The target is a bacterial YokE-like PH domain-containing protein.

Target sequence: MQIKDYLNEILDILSTNPFIESQNLAFEERPPNAAFIAGTIIFTNSAKLHFKEFVVFKAEGVNILKYGYNFLSKDTTLIFRYDNALDPQAKKLSTYPEHKHIPEELLPAKRPSFKEVLREITGLIEREK

Starting minibinder sequence: PRTYRLEDEGITIYVAVEEFPDGRILFSFIYEEDGRFYRYAVLKDGNRFEIGGPLPRDARLQRVLFKFVLAAIEYAS

This is the structural model for those sequences.
Amino acid sequence: MQIKDYLNEILDILSTNPFIESQNLAFEERPPNAAFIAGTIIFTNSAKLHFKEFVVFKAEGVNILKYGYNFLSKDTTLIFRYDNALDPQAKKLSTYPEHKHIPEELLPAKRPSFKEVLREITGLIEREK
Amino acid sequence: PRTYRLEDEGITIYVAVEEFPDGRILFSFIYEEDGRFYRYAVLKDGNRFEIGGPLPRDARLQRVLFKFVLAAIEYAS
Repeated sequence: MQIKDYLNEILDILSTNPFIESQNLAFEERPPNAAFIAGTIIFTNSAKLHFKEFVVFKAEGVNILKYGYNFLSKDTTLIFRYDNALDPQAKKLSTYPEHKHIPEELLPAKRPSFKEVLREITGLIEREK
Repeated sequence: PRTYRLEDEGITIYVAVEEFPDGRILFSFIYEEDGRFYRYAVLKDGNRFEIGGPLPRDARLQRVLFKFVLAAIEYAS
């Protein structure tokens, strides 16, 4: 897989979500076969998803070595964050280093797909109505 | 900046291409939806690309926009 194919996958996933108002993505190639990818997605309720990935491209796909999916309310309050940072507080979790933050809690969680993150977000937005 | 008229699937999108003295390249894609014009940009800055803007609500317009966005990235790579 090449970075162009991965970007197309991301864009396709984002394009199917009716709650997305705008998006900004950035990527920086790290030869020979890696990249940093980051973005900010603004939803119709003014909440934001900030995401970051450090990826290594393989013949058959991508290996995501580091990630953060950080969903904030319009007033910038944390709603959830998935990441695999080496957080000492996460060492007790069965999914370490992978984990999920919600207000006042740290939970076991494996990396969600982009589709799963967006599905969780749209579920939260729909419940606000 | 140079401006081009792009067409695909009955959709028209304009792109303005600007090359800066420091080597950056900016592609500004202009699309019309519901009587308004919007800008979706691709900026190349060395090994870094920045892309984004407001999204079309129409699925076909969005698909065509992204085809041209990906082509700009490939061209500038």

Every structure here, and every judgment that a change helps, harms or preserves binding, is computed rather than measured.

The first trial puts asparagine in place of Gly53 and tyrosine in place of Ile73 in the starting binder, our parent sequence, and the predicted verdict is destabilizing for binding. Gly53, in the binder's fifth strand, pairs backbone to backbone with target Gln23. Asn53 touches target Ser22 and still hydrogen-bonds to Gln23, but that pairing is gone. Tyr73, on the binder's helix, reaches target Ile3, Lys4 and Leu7 and bonds to Glu29, while binder Tyr40, Arg48 and Phe49 lose packing. The new contacts may come at the cost of a well-seated sheet.

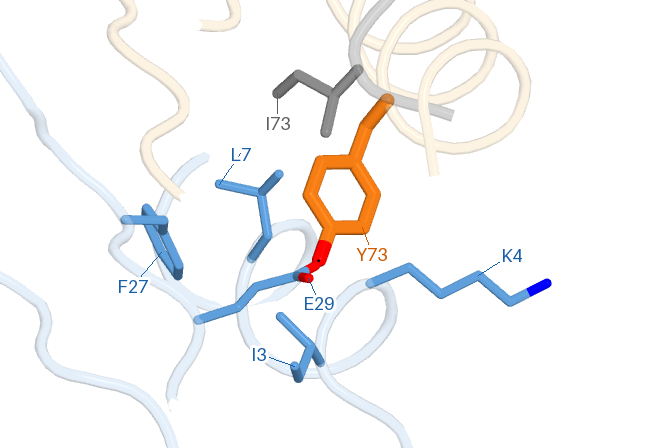
Tyrosine (orange) in place of Ile73 (gray), with target Ile3, Lys4, Leu7, Phe27 and Glu29 in blue. Only one of the repeated predictions is pictured each time, with dashes for its possible hydrogen bonds; some don't hold up in repeat predictions, and the text doesn't count them.

In the presence of tyrosines in place of Gly53 and Pro54, predicted binding appears diminished. The rings lie against target Asn24 and Ser22, respectively, and position 53 keeps its backbone bond. However, Leu55 in the following binder loop loses its backbone bond to target Glu21 and its contact with Ile20, suggesting that bulk lifts this end of the strand.

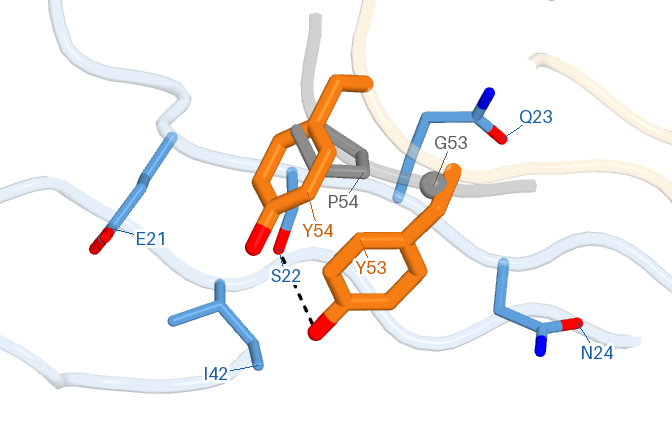
Tyrosines in place of Gly53 and Pro54, beside target Glu21 through Asn24.

With tyrosine introduced in place of Asn47 and alanine in place of Gly52, computed affinity falls. Tyr47, in the loop before the strand, keeps the backbone bond to target Glu29 and leans on Pro31, while Ala52 meets target Asn24. Binder Leu55 again loses its backbone bond, and binder Tyr40 its packing against target Gln23. Even a methyl group may crowd this stretch.

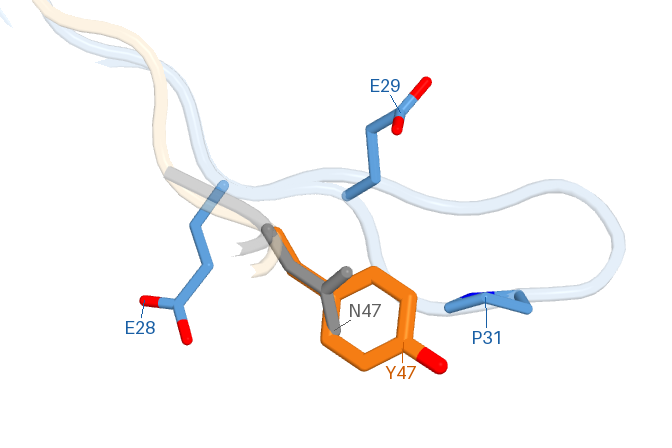
Tyrosine in place of Asn47, near target Glu28, Glu29 and Pro31.

Modelled binding with glutamate in place of Arg48 and tyrosine in place of Phe49 worsens. Tyr49 preserves the strand's backbone bond and packing with target Phe27, but Glu48 sets a negative charge beside target Glu28. Repulsion is the likely cost, despite new contacts between binder Glu50 and target Asn24.

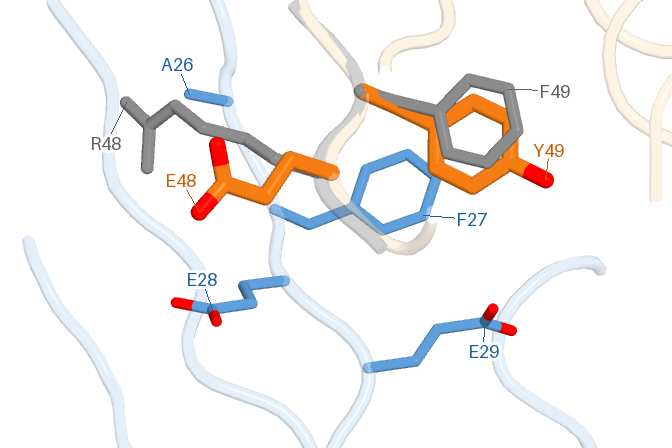
Glutamate in place of Arg48 and tyrosine in place of Phe49, opposite target Ala26 through Glu29.

Once tryptophan is in place of Ile51 and asparagine in place of Arg57, affinity is expected to be lower. Trp51 keeps the mid-strand backbone bond to target Leu25 and spreads over Leu7, Leu25, Ala26 and Phe27. Asn57 gives up the binder loop's glancing contact with target Pro18 and Thr44. These contacts do not readily explain the decline.

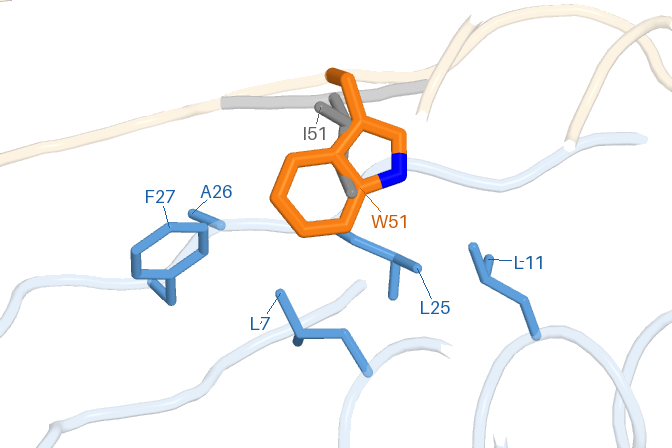
Tryptophan in place of Ile51, among target Leu7, Leu11, Leu25 and Phe27.

For tryptophan in place of Arg57 and serine in place of Glu74, the computed verdict is strongly destabilizing for binding. Trp57 only grazes target Pro18, much as arginine does. On the helix, the short, neutral Ser74 cannot reproduce glutamate's salt bridge to target Lys4, which seems the larger loss, although the changes are not separated.

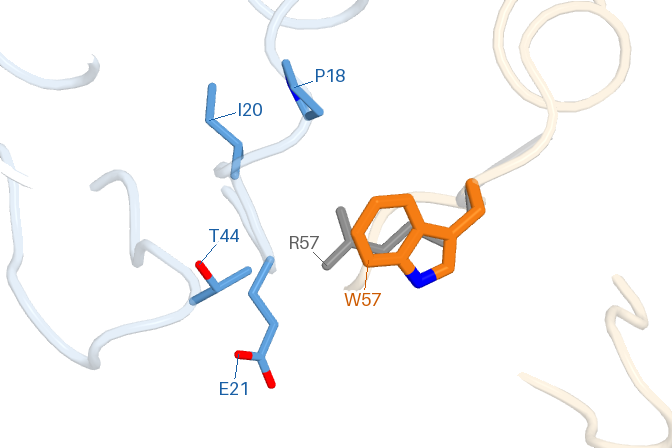
Tryptophan in place of Arg57, with target Pro18, Ile20, Glu21 and Thr44.

In the presence of histidine in place of Ile51 and tyrosine in place of Leu70, predicted binding appears greatly diminished. The binder can no longer be placed reliably. In the parent sequence, Ile51 pairs with target Leu25 and the helix's Leu70 rests on target Asn8 and Leu11, so larger, more polar rings may fit this mostly hydrophobic region poorly.

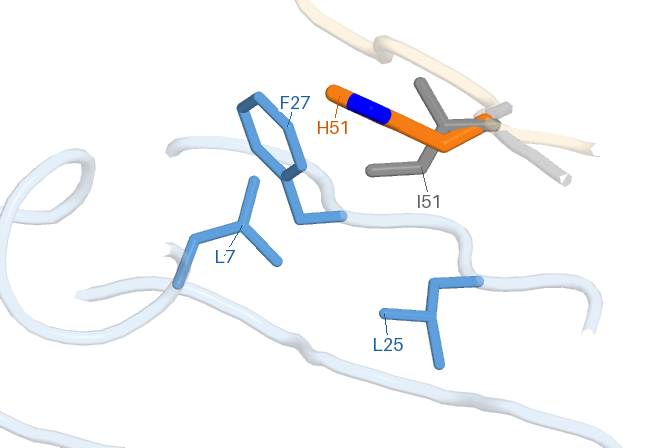
Histidine in place of Ile51, with target Leu7, Leu25 and Phe27.

With tyrosine introduced in place of Leu55 and tryptophan in place of Ile73, modelled affinity holds about steady. Tyr55 retains leucine's contacts and adds hydrogen bonds to the backbone of target Leu14 and Ser15. Trp73 covers target Ile3, Lys4 and Leu7, but binder Phe49 stops packing against target Phe27. Gains and losses perhaps cancel, and the parent sequence stays.

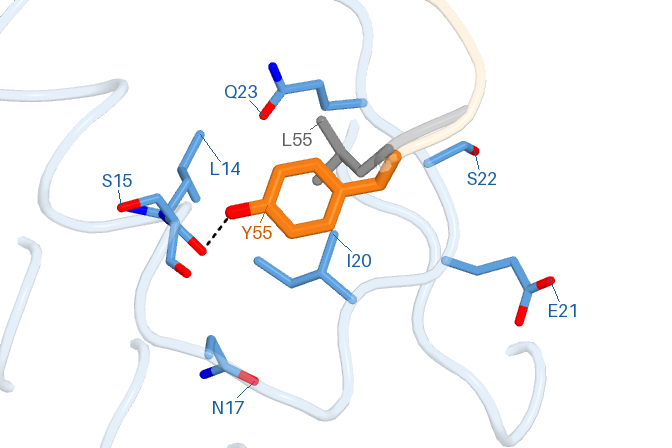
Tyrosine in place of Leu55, near target Leu14, Ser15, Ile20 and Gln23.

Predicted binding with valine in place of Arg48 and histidine in place of Gly52 worsens. Val48 still touches target Glu28 but offers no complementary charge. His52 meets target Asn24 and, as with alanine there, binder Tyr40 loses its packing and Leu55 its backbone bond, which again suggests crowding.

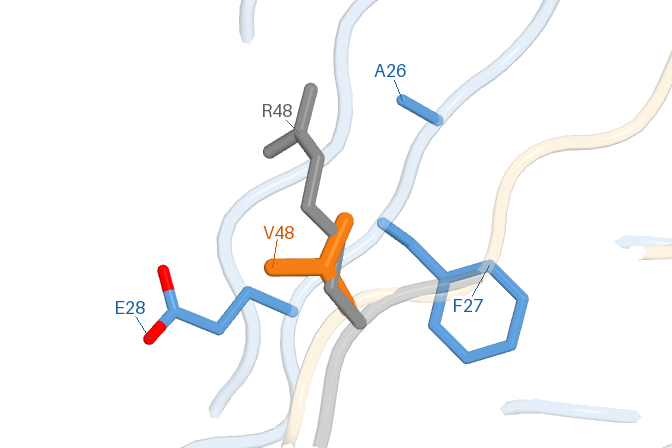
Valine in place of Arg48, opposite target Ala26, Phe27 and Glu28.

Once asparagine is in place of Phe49 and aspartate in place of Gly53, affinity is expected to be much lower. No trustworthy bound arrangement emerges, so the new contacts are unknown. Removing the ring that lies against target Phe27 while adding a charged side chain opposite target Gln23 could unsettle both ends of the strand.

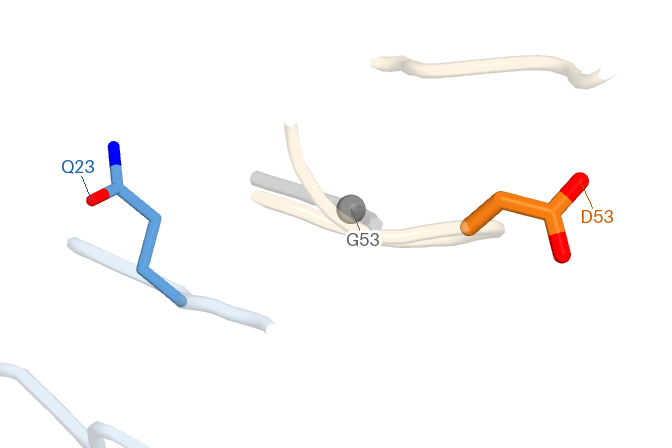
Aspartate in place of Gly53 near target Gln23, with the variant laid onto the parent's pose.

For methionine in place of Arg48 and valine in place of Ile51, the predicted verdict is stabilizing for binding. Met48 stays against target Glu28. Val51 keeps the backbone bond to target Leu25 and now nestles against Leu11, and binder Ile73 settles onto target Leu7, though binder Phe49 loses its packing with target Phe27. The smaller, strand-friendly valine may let the surfaces close together, but its effect is not isolated. Both changes enter the parent sequence.

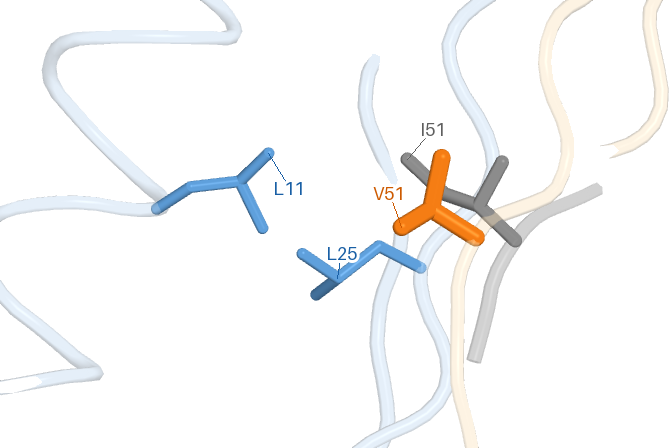
Valine in place of Ile51, with target Leu11 and Leu25.

In the presence of phenylalanine in place of Leu55 and valine in place of Arg57, computed binding appears sharply diminished. The complex is too uncertain to read. In the parent sequence, Leu55 anchors the loop against target Ile20, Glu21 and Gln23, whereas Arg57 only brushes the surface. Since tyrosine at 55 is tolerated in an earlier pairing, ring size alone is a doubtful explanation.

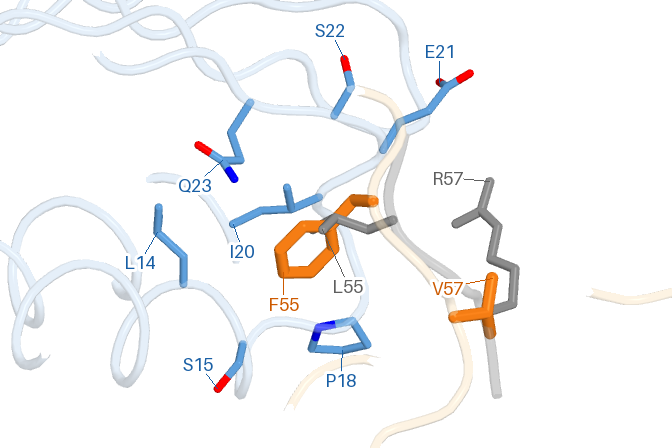
Phenylalanine in place of Leu55 and valine in place of Arg57, with target Pro18 and Ile20 through Gln23.

With arginine introduced in place of both Met48 and Gln62, predicted affinity rises substantially. The restored Arg48 now forms a salt bridge with target Glu28. On the helix, Gln62 simply rests against target Ser15; Arg62 keeps that contact and hydrogen-bonds to the backbone of target Ser15, Asn17 and Ile20. Its guanidinium group plausibly suits the carbonyls exposed where the target's helix turns into a loop. Either arginine may contribute, and both join Val51 in the parent sequence.

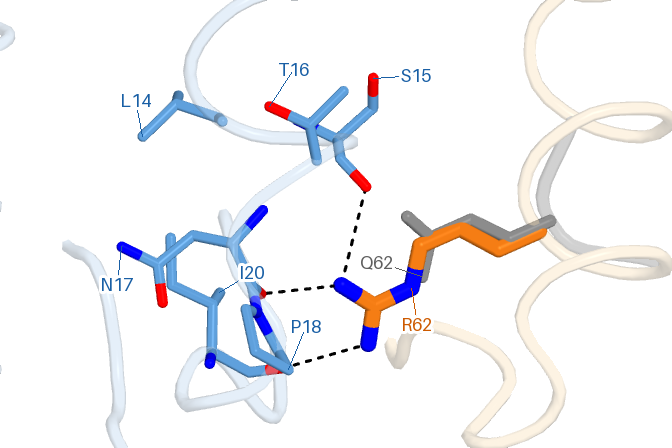
Arginine in place of Gln62, beside target Leu14 through Pro18 and Ile20.

Modelled binding with alanine in place of Asn47 and threonine in place of Gly53 worsens severely. Ala47 keeps the backbone bond to target Glu29 but loses the packing. Thr53 presses on target Ser22 and Gln23 without glycine's backbone pairing, and binder Arg48 loses its salt bridge, so the strand seems disturbed at both ends.

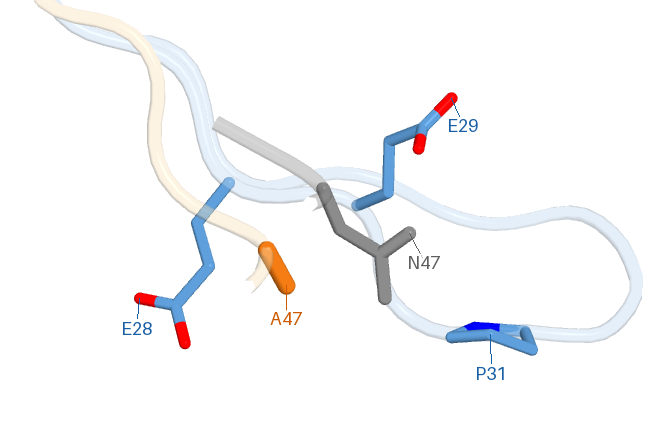
Alanine in place of Asn47, near target Glu28, Glu29 and Pro31.

Once arginine is in place of Asn47 and tyrosine in place of Phe49, affinity is expected to be essentially unchanged. Both keep their backbone bonds, while Arg47 adds contact with target Pro31 and Tyr49 with target Phe27. Neither is carried forward, but this tolerance of tyrosine points to Glu48 as the liability in their earlier pairing.

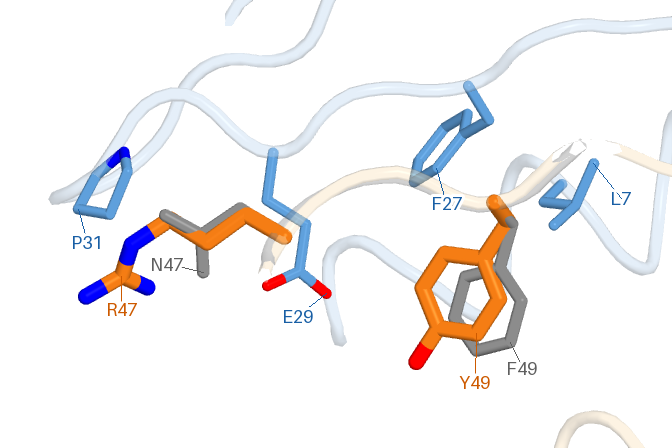
Arginine in place of Asn47 and tyrosine in place of Phe49, with target Leu7, Phe27, Glu29 and Pro31.

For tryptophan in place of Arg48 and tyrosine in place of Ile73, the computed verdict is destabilizing for binding. Trp48 lies across target Ala26 and Glu28 but forfeits the salt bridge. Tyr73 touches target Lys4 and Leu7 and bonds to Glu29, while binder Phe49 loses target Leu7, and binder Val51 and Phe66 lose target Leu11. The added bulk may wedge the core apart.

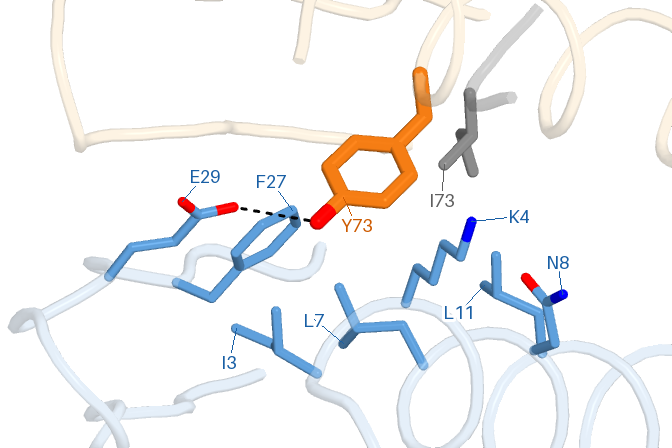
Tyrosine in place of Ile73, with target Lys4, Leu7, Leu11 and Glu29.

The best design, predicted to bind far better than the start and with a confidently modelled interface, differs only by valine in place of Ile51 and arginine in place of Gln62.

Final sequence: PRTYRLEDEGITIYVAVEEFPDGRILFSFIYEEDGRFYRYAVLKDGNRFEVGGPLPRDARLRRVLFKFVLAAIEYAS

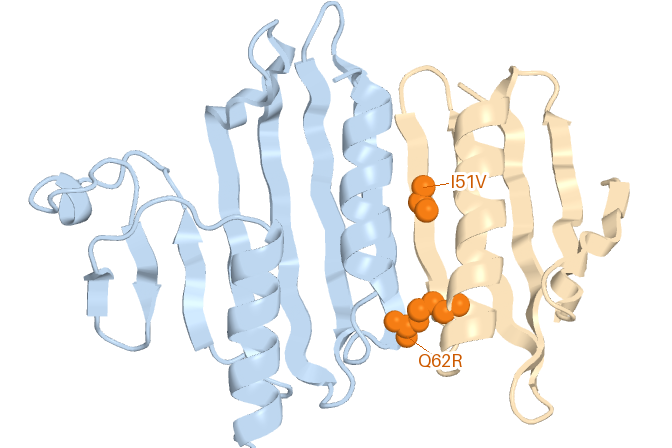
The final complex, target pale blue and binder pale orange, with the changed side chains, Val51 and Arg62, as orange spheres.

The predictions favor a binder that extends the target's sheet, pairing the backbone of binder positions 47, 49, 51, 53 and 55 with target Glu29, Phe27, Leu25, Gln23 and Glu21. They favor glycine at 52 and 53, with binder Tyr40 and Leu55 seated against target Gln23. Over target Leu7 and Leu11 they prefer close-fitting hydrophobic binder residues: an aromatic ring at 49, Val51, Phe66, Leu70 and Ile73. Around that core, they favor Arg48 facing target Glu28, Glu74 facing target Lys4, and Arg62 bonding to the backbone at the target helix's end.

Bearing in mind that changes come in pairs, the predictions argue against side chains at binder positions 52 and 53, an acid at 48, rings at 51, and replacing Arg57 or Glu74. Large aromatic residues often add contacts here, but no trial introducing one improves predicted binding.